# Fitting a nanobody to a crystallin strand and loop

Exposed hydrophobic side chains favor being covered, while charged groups and backbone amides need polar partners if they give up water. A binder must meet both demands on this beta/gamma crystallin 'Greek key' domain-containing protein from Clupeocephala, where a methionine-bearing strand runs into an acidic loop.

Target sequence, possibly one domain of the protein: MFGPTLEAYITMSKQSGGSYKIRIYSRPDFKGQMMELCDDCESTHESFQCRSIQSCNVMEGYWTLYEHPGFLGRQYFMAPGEYRKFTEWGAACATIGSFRRIAEF

Starting nanobody (VHH): QVQLVESGGGSVQAGGSLRLSCAASGKTSSIKLYGWFRQAPGKEREGVAALDARSGSTYYADSVKGRFTVSLDNAKNTVYLQMNSLKPEDTALYYCAAQLVRLVDPLRPSFYLYWGQGTQVTVSA

Computed backbone of the complex, before any changes:
Amino acid sequence: MFGPTLEAYITMSKQSGGSYKIRIYSRPDFKGQMMELCDDCESTHESFQCRSIQSCNVMEGYWTLYEHPGFLGRQYFMAPGEYRKFTEWGAACATIGSFRRIAEF
Amino acid sequence: QVQLVESGGGSVQAGGSLRLSCAASGKTSSIKLYGWFRQAPGKEREGVAALDARSGSTYYADSVKGRFTVSLDNAKNTVYLQMNSLKPEDTALYYCAAQLVRLVDPLRPSFYLYWGQGTQVTVSA
């Protein structure tokens, strides 16, 4: 296997028992404002007044981060694990406008 | 763009009951969680009860479990807190709060974005 596909993420997310938990942080290294969510966020600006997510801990389940609100723009597929800066999920900048669980069709 | 207005506070003797109301307006269809919080003089704001607006799931602090009930009237966009068997320790300023995302800990005050101005509850011995 040459890298995870969306189908692989969906399969792994289903095998995790359908549990979802993510901590997002406004600064690198799990610092700054923190929020812990178990469901989709359609607009980061409207939910916690922060357009910048600089680190996150994917505690349970698999997630997709999006540049823009409404699940639009460039997307980043996230496995469980610690991401101490936005470059660790492949982003050129920390702007994340929405995010959601991988298991919704 | 959510406004919350609490009402129903007052003074009662220990063992009594009160019902708090919180009327929501604005983008009420976007609300995922309602929460009730309280703050006694000299203490930190603490979670009391919360309700998931879609599923109806409820959450309670251990100190109020079995005595308080949170409920929602979707037609009126009004959430209620029925407080029974009140104790002097329940004396506090009670706040209604709302959030547009579901939270792992629905009773954590720092995770709520929208707040009412509070209603006073005083329980005398």

Residues are numbered sequentially along each chain, not by an antibody scheme. All structures and outcomes are computed predictions, untested in the laboratory.

Each round makes replacements in the parent sequence, the best design so far, and is compared with it. Replaced residues always belong to the nanobody and lie in its CDR3 loop unless noted.

## Round 1

Q99 rests against target S47 and hydrogen-bonds to its backbone. What does Q99R do?

Result: Predicted affinity decreases sharply, and the parent sequence stays. The variant cannot be placed reliably, so its contacts are unknown. Arginine may be too long for the hydrogen bond that glutamine makes.

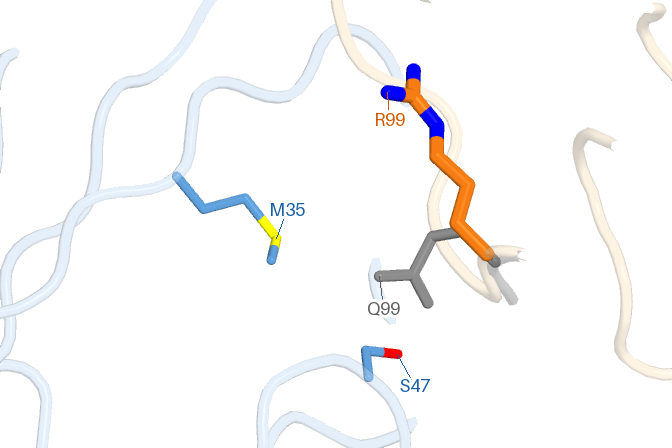
Q99R overlaid on the parent's pose near target M35 and S47, with the old side chain gray, the new one orange and target residues blue. The close-ups each come from a single predicted structure, whose polar contacts are dashed; only those that persist from model to model count as bonds in the text.

## Round 2

V104 touches target K21, E36 and L37 and shares a backbone hydrogen bond with E36, while F111 covers target M34 and M35. How do V104I and F111L fare?

Result: The pair is predicted to destabilize the complex greatly and is dropped. The binding geometry is uncertain. Both side chains remain hydrophobic, which suggests that shape matters at one or both positions.

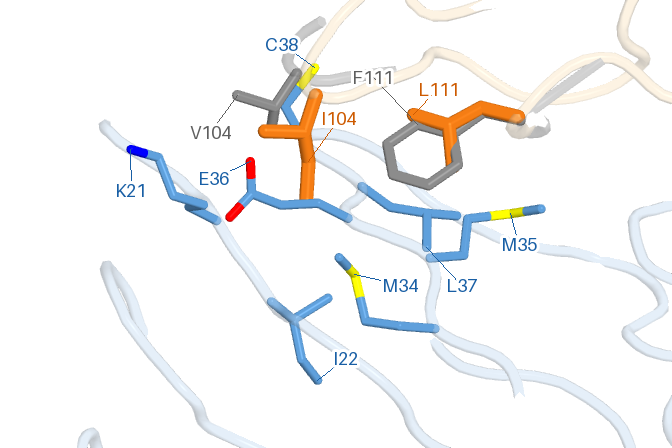
V104I and F111L overlaid on the parent's pose, with target K21 and M34 through C38.

## Round 3

What happens when V104P alone puts proline at that backbone contact with target E36?

Result: This variant is expected to be a much weaker binder and is discarded. No dependable pose emerges. Proline lacks an amide hydrogen and restricts the backbone, so it probably disrupts pairing with the target strand.

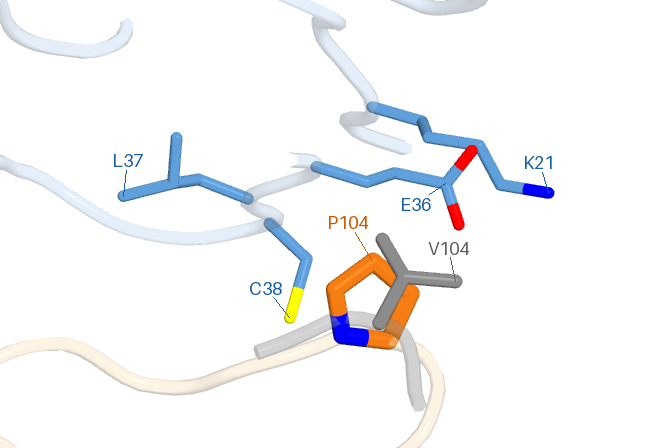
V104P beside target K21, E36, L37 and C38.

## Round 4

L100 lies against target E46, and V104 against the target strand around L37. What follows from L100K with V104S?

Result: Predicted affinity decreases, and neither replacement is kept. Lysine could in principle pair with E46, but the pose is too uncertain to tell. Serine may give up useful nonpolar contact.

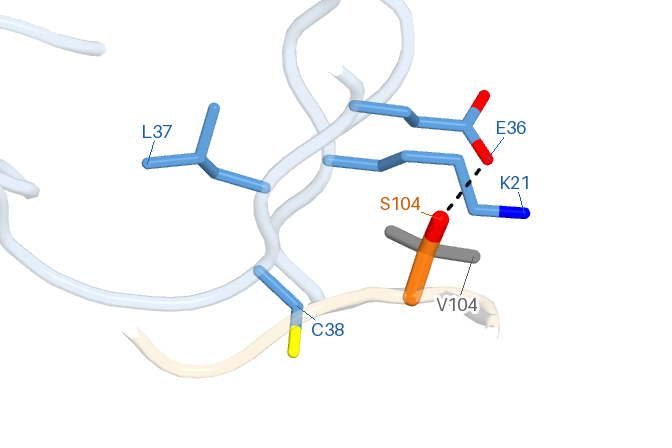
V104S with target K21, E36, L37 and C38.

## Round 5

R102 forms a salt bridge with target D39, and L103 contacts target M35. What is the effect of R102K and L103I, which preserve charge and hydrophobicity?

Result: They are predicted to destabilize the complex, so the parent sequence stands. The model settles on no clear arrangement. Arginine's broad charged group, leucine's branching pattern or both may matter.

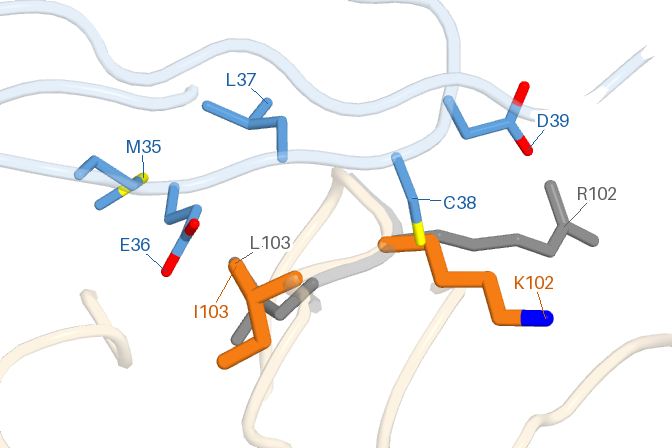
R102K and L103I along target M35 through D39.

## Round 6

Q99 hydrogen-bonds to the backbone of target S47, and V101 nestles among target L37, C41 and S47. How does Q99E with V101F compare?

Result: A much weaker binder is expected, and the pair is rejected. Its placement is unresolved. Glutamate loses glutamine's hydrogen-bond donor and adds negative charge near an acidic loop, while phenylalanine may crowd valine's niche.

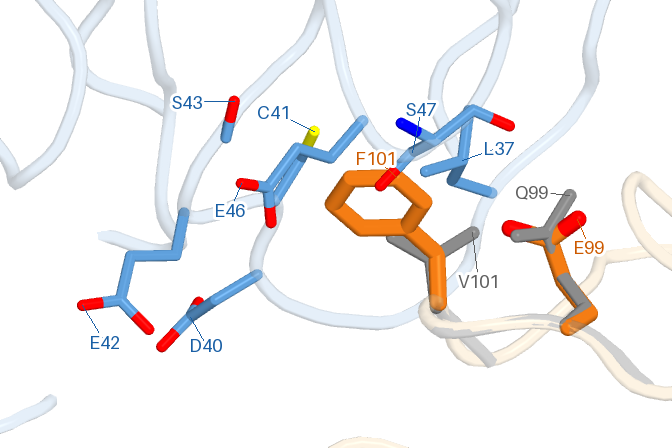
Q99E and V101F overlaid on the parent's pose, near target L37, C41, E46 and S47.

## Round 7

L103 and F111 both touch target M35, and F111 also reaches M34. What comes of shrinking one and enlarging the other with L103G and F111W?

Result: Predicted affinity decreases steeply, and the parent sequence is retained. No trustworthy pose is found. Glycine removes a hydrophobic side chain and loosens the loop, which could mask whatever tryptophan contributes.

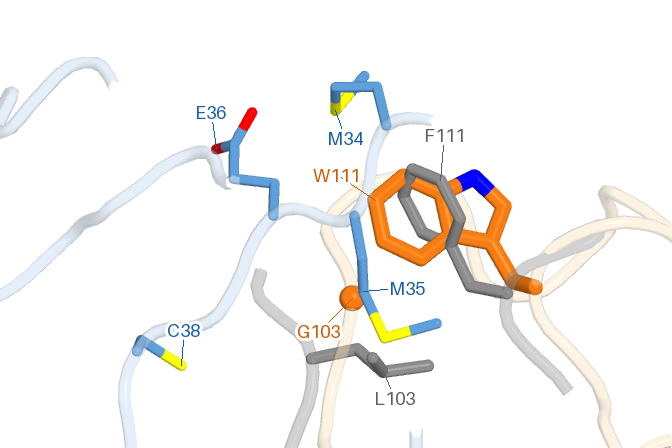
L103G and F111W near target M34, M35, E36 and C38.

## Round 8

F111 covers the target's M34 and M35, and L113 meets its S47 and Q49. What do F111V and L113V do?

Result: The variant is expected to be a weaker binder and is set aside. Its contacts cannot be read with confidence, but valine may be too short to cover one or both patches.

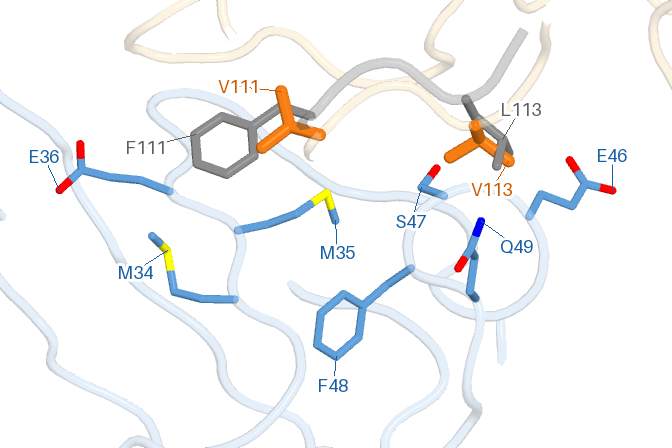
F111V and L113V with target M34 through E36 and E46 through Q49.

## Round 9

R54, in CDR2, only grazes target D39, whereas R102 forms a salt bridge with it. How do R54Q and R102Q affect the complex?

Result: They are predicted to destabilize it and are not carried forward. The pose is in doubt. Losing positive charge near D39 is a plausible cause, with R102 the likelier contributor.

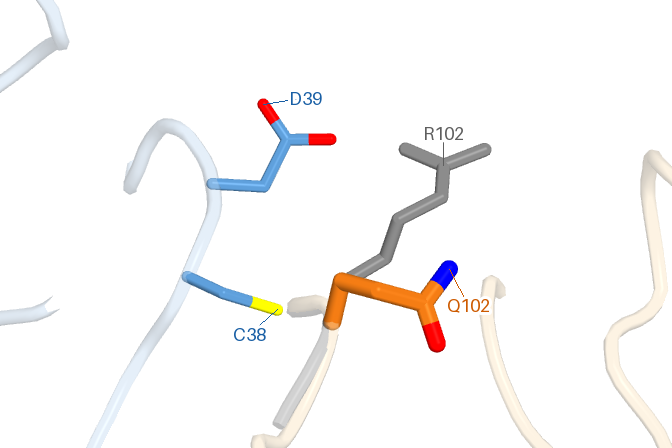
R102Q beside target C38 and D39.

## Round 10

L103 contacts target M35, and L113 contacts target S47 and Q49. What happens when L103H and L113F put rings at both positions?

Result: Predicted affinity decreases, leaving the parent sequence in place. The variant has no well-defined position on the target. Polar histidine may suit M35 poorly, although the two effects cannot be separated.

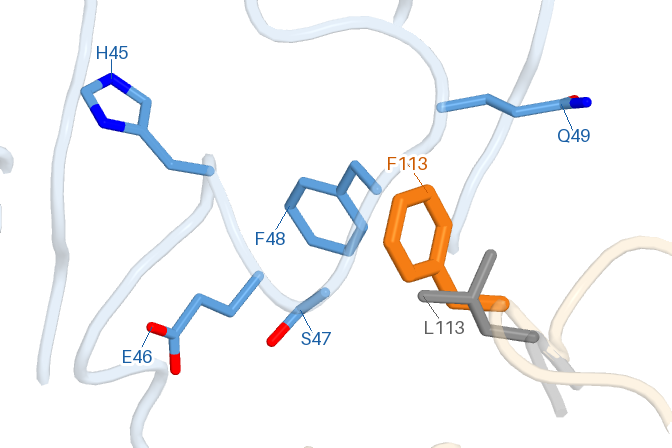
L113F with target H45 through Q49.

## Round 11

R108 makes only glancing contact with target M34. What does R108V do?

Result: This replacement is predicted to stabilize the complex and joins the parent sequence. V108 has no persistent contact with the target, so the contacts do not explain the gain. An indirect effect on the loop's shape is possible.

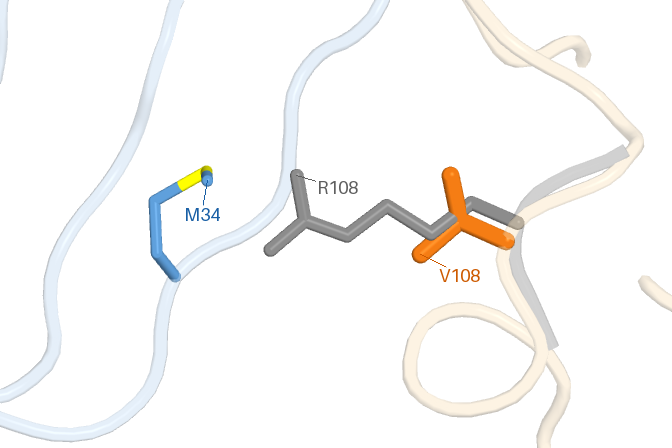
R108V near target M34.

## Round 12

L103 still sits against target M35. How does L103Y fare on its own?

Result: The variant is expected to be a far weaker binder and is dropped. Its pose is unreliable. Designs with isoleucine, glycine or histidine here also lost ground, though alongside other replacements, suggesting a close fit for leucine.

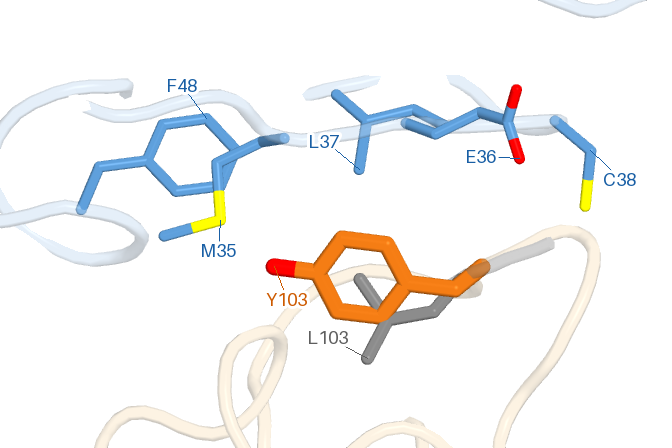
L103Y among target M35 through C38 and F48.

## Round 13

R102 pairs with target D39, and V104 lies along the target strand at E36 and L37. What follows from R102P and V104A?

Result: The pair is predicted to destabilize the complex severely and is discarded. No convincing arrangement emerges. Proline removes the charge and constrains the loop, while alanine offers less surface than valine, and either could be costly.

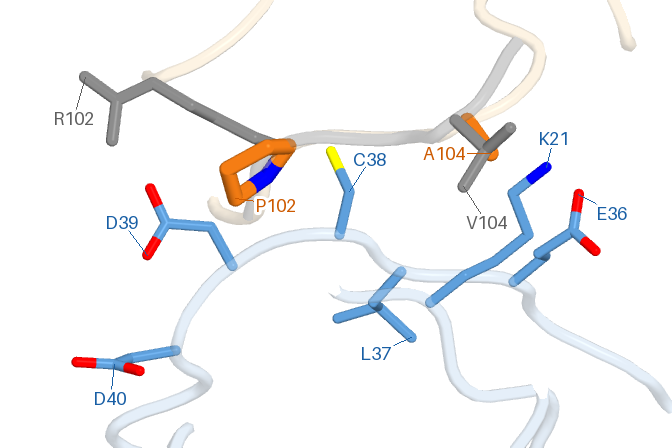
R102P and V104A with target K21 and E36 through D40.

## Round 14

V101 touches target L37, C41 and S47, and L113 now touches target E46, S47 and Q49. What is the effect of introducing hydroxyl groups with V101T and L113T?

Result: Predicted affinity increases, and both replacements enter the parent sequence. T101 keeps the L37 contact and hydrogen-bonds to the backbone of target D40. T113 hydrogen-bonds to the backbone of S47 and still meets Q49.

Elsewhere, nanobody K32 in CDR1 gains a salt bridge with target D39, R102 a backbone hydrogen bond with target C38, and F111 a contact with target E36. Threonine probably suits position 101 because it keeps valine's compact shape while satisfying the loop's backbone, but neither replacement is tested alone.

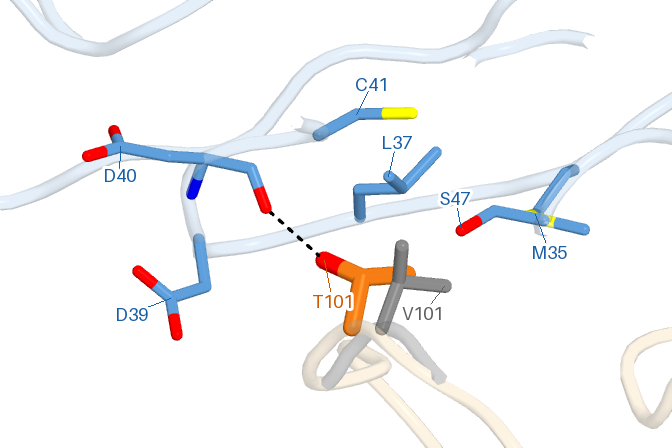
V101T with target L37, D39, D40, C41 and S47.

## Round 15

F111 now covers target M34, M35 and E36, while T113 hydrogen-bonds to target S47 and touches Q49. What do F111W and T113F do?

Result: The variant is expected to be a stronger binder and becomes the parent sequence. W111 covers the same residues and adds a hydrogen bond to the backbone of M34. F113 trades threonine's hydrogen bond for contact along target H45 through Q49. Nanobody Q99 gains a further hydrogen bond to target S47 and T101 one to the backbone of target D39, while nanobody Y114 loses its bond to the backbone of target E46.

Broader coverage plausibly explains the shared gain. The same aromatics appeared in rounds 7 and 10, where the loss of L103 or the different parent sequence may have hidden their value.

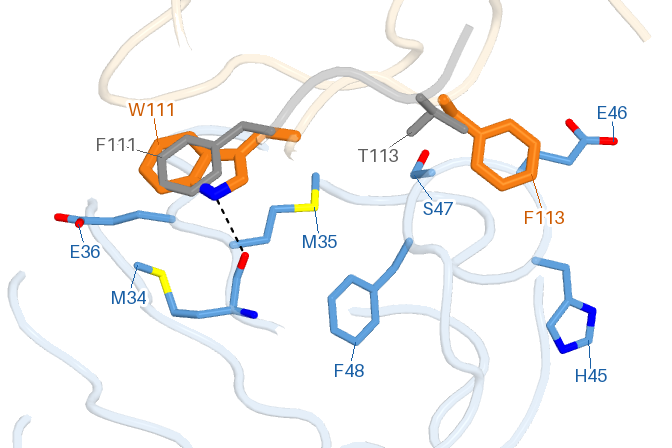
F111W and T113F against target M34 through E36 and H45 through F48.

## Round 16

R102 has a backbone hydrogen bond with target C38 and a salt bridge with target D39. What does R102Q do by itself?

Result: Predicted affinity decreases sharply, so arginine stays. Q102 keeps the backbone bond and still touches D39, but the salt bridge is gone. That points to the ion pair as a major contribution, and the lysine variant in round 5 hints that charge alone may not suffice.

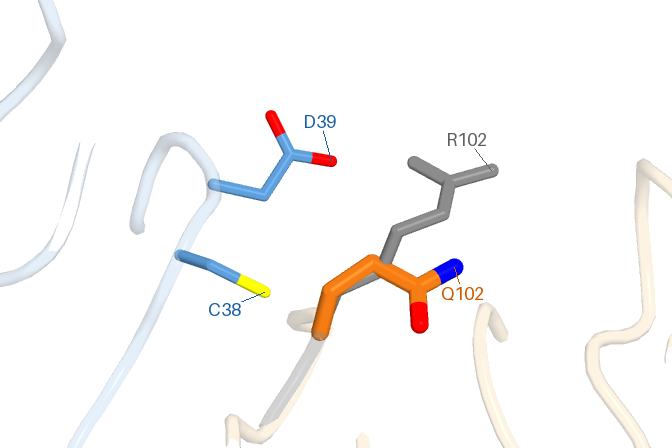
R102Q next to target C38 and D39.

## Round 17

K27, in CDR1, forms a salt bridge with target E46. T101 touches target L37 and hydrogen-bonds to the backbone of D39 and D40. How do K27R and T101S compare?

Result: They are predicted to destabilize the complex and are not kept. R27 preserves the salt bridge, but S101 gives up threonine's contacts and hydrogen-bonds to target S47 instead. Nanobody V104 gains contact with target C38, while K32 loses its salt bridge with D39 and L103 its contact with M35. Threonine's methyl group may help orient the hydroxyl, though K27R could also contribute.

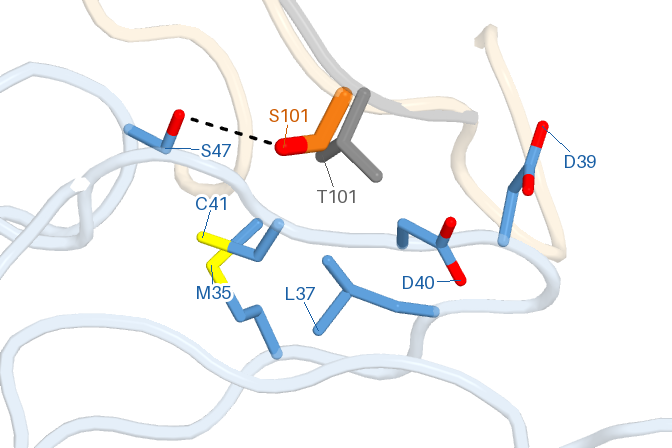
T101S with target L37, D39, D40, C41 and S47.

## What this target asks of a binder

The best design comes from round 15 and carries V101T, R108V, F111W and L113F relative to the start. It is expected to be a much stronger binder than the starting nanobody, and its interface is predicted with confidence.

Final sequence: QVQLVESGGGSVQAGGSLRLSCAASGKTSSIKLYGWFRQAPGKEREGVAALDARSGSTYYADSVKGRFTVSLDNAKNTVYLQMNSLKPEDTALYYCAAQLTRLVDPLVPSWYFYWGQGTQVTVSA

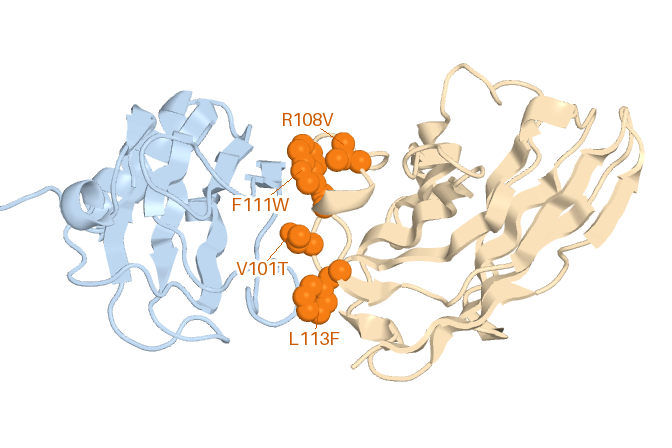
The final complex, with the target pale blue, the nanobody pale orange and side chains that differ from the start as orange spheres.

The predictions favor an interface carried mainly by CDR3. Along the target strand, they favor leucine at nanobody position 103 against M35, and valine at 104, whose backbone pairs with E36. In the target's acidic loop, they favor arginine at nanobody position 102 for D39, supported by K32, with K27 pairing with E46. Glutamine at 99 and threonine at 101 supply neutral hydrogen-bonding partners for the loop.

Large aromatics are favored as a pair, with tryptophan at 111 over target M34 through E36 and phenylalanine at 113 along target H45 through Q49. Valine is preferred to arginine at 108 for reasons that remain unclear.

The clearest things to avoid are neutralizing R102, putting arginine at 99, tyrosine at 103 or proline at 104. Even conservative replacements at 102 through 104 appear only in designs with lower predicted affinity, so the predictions favor leaving that stretch intact.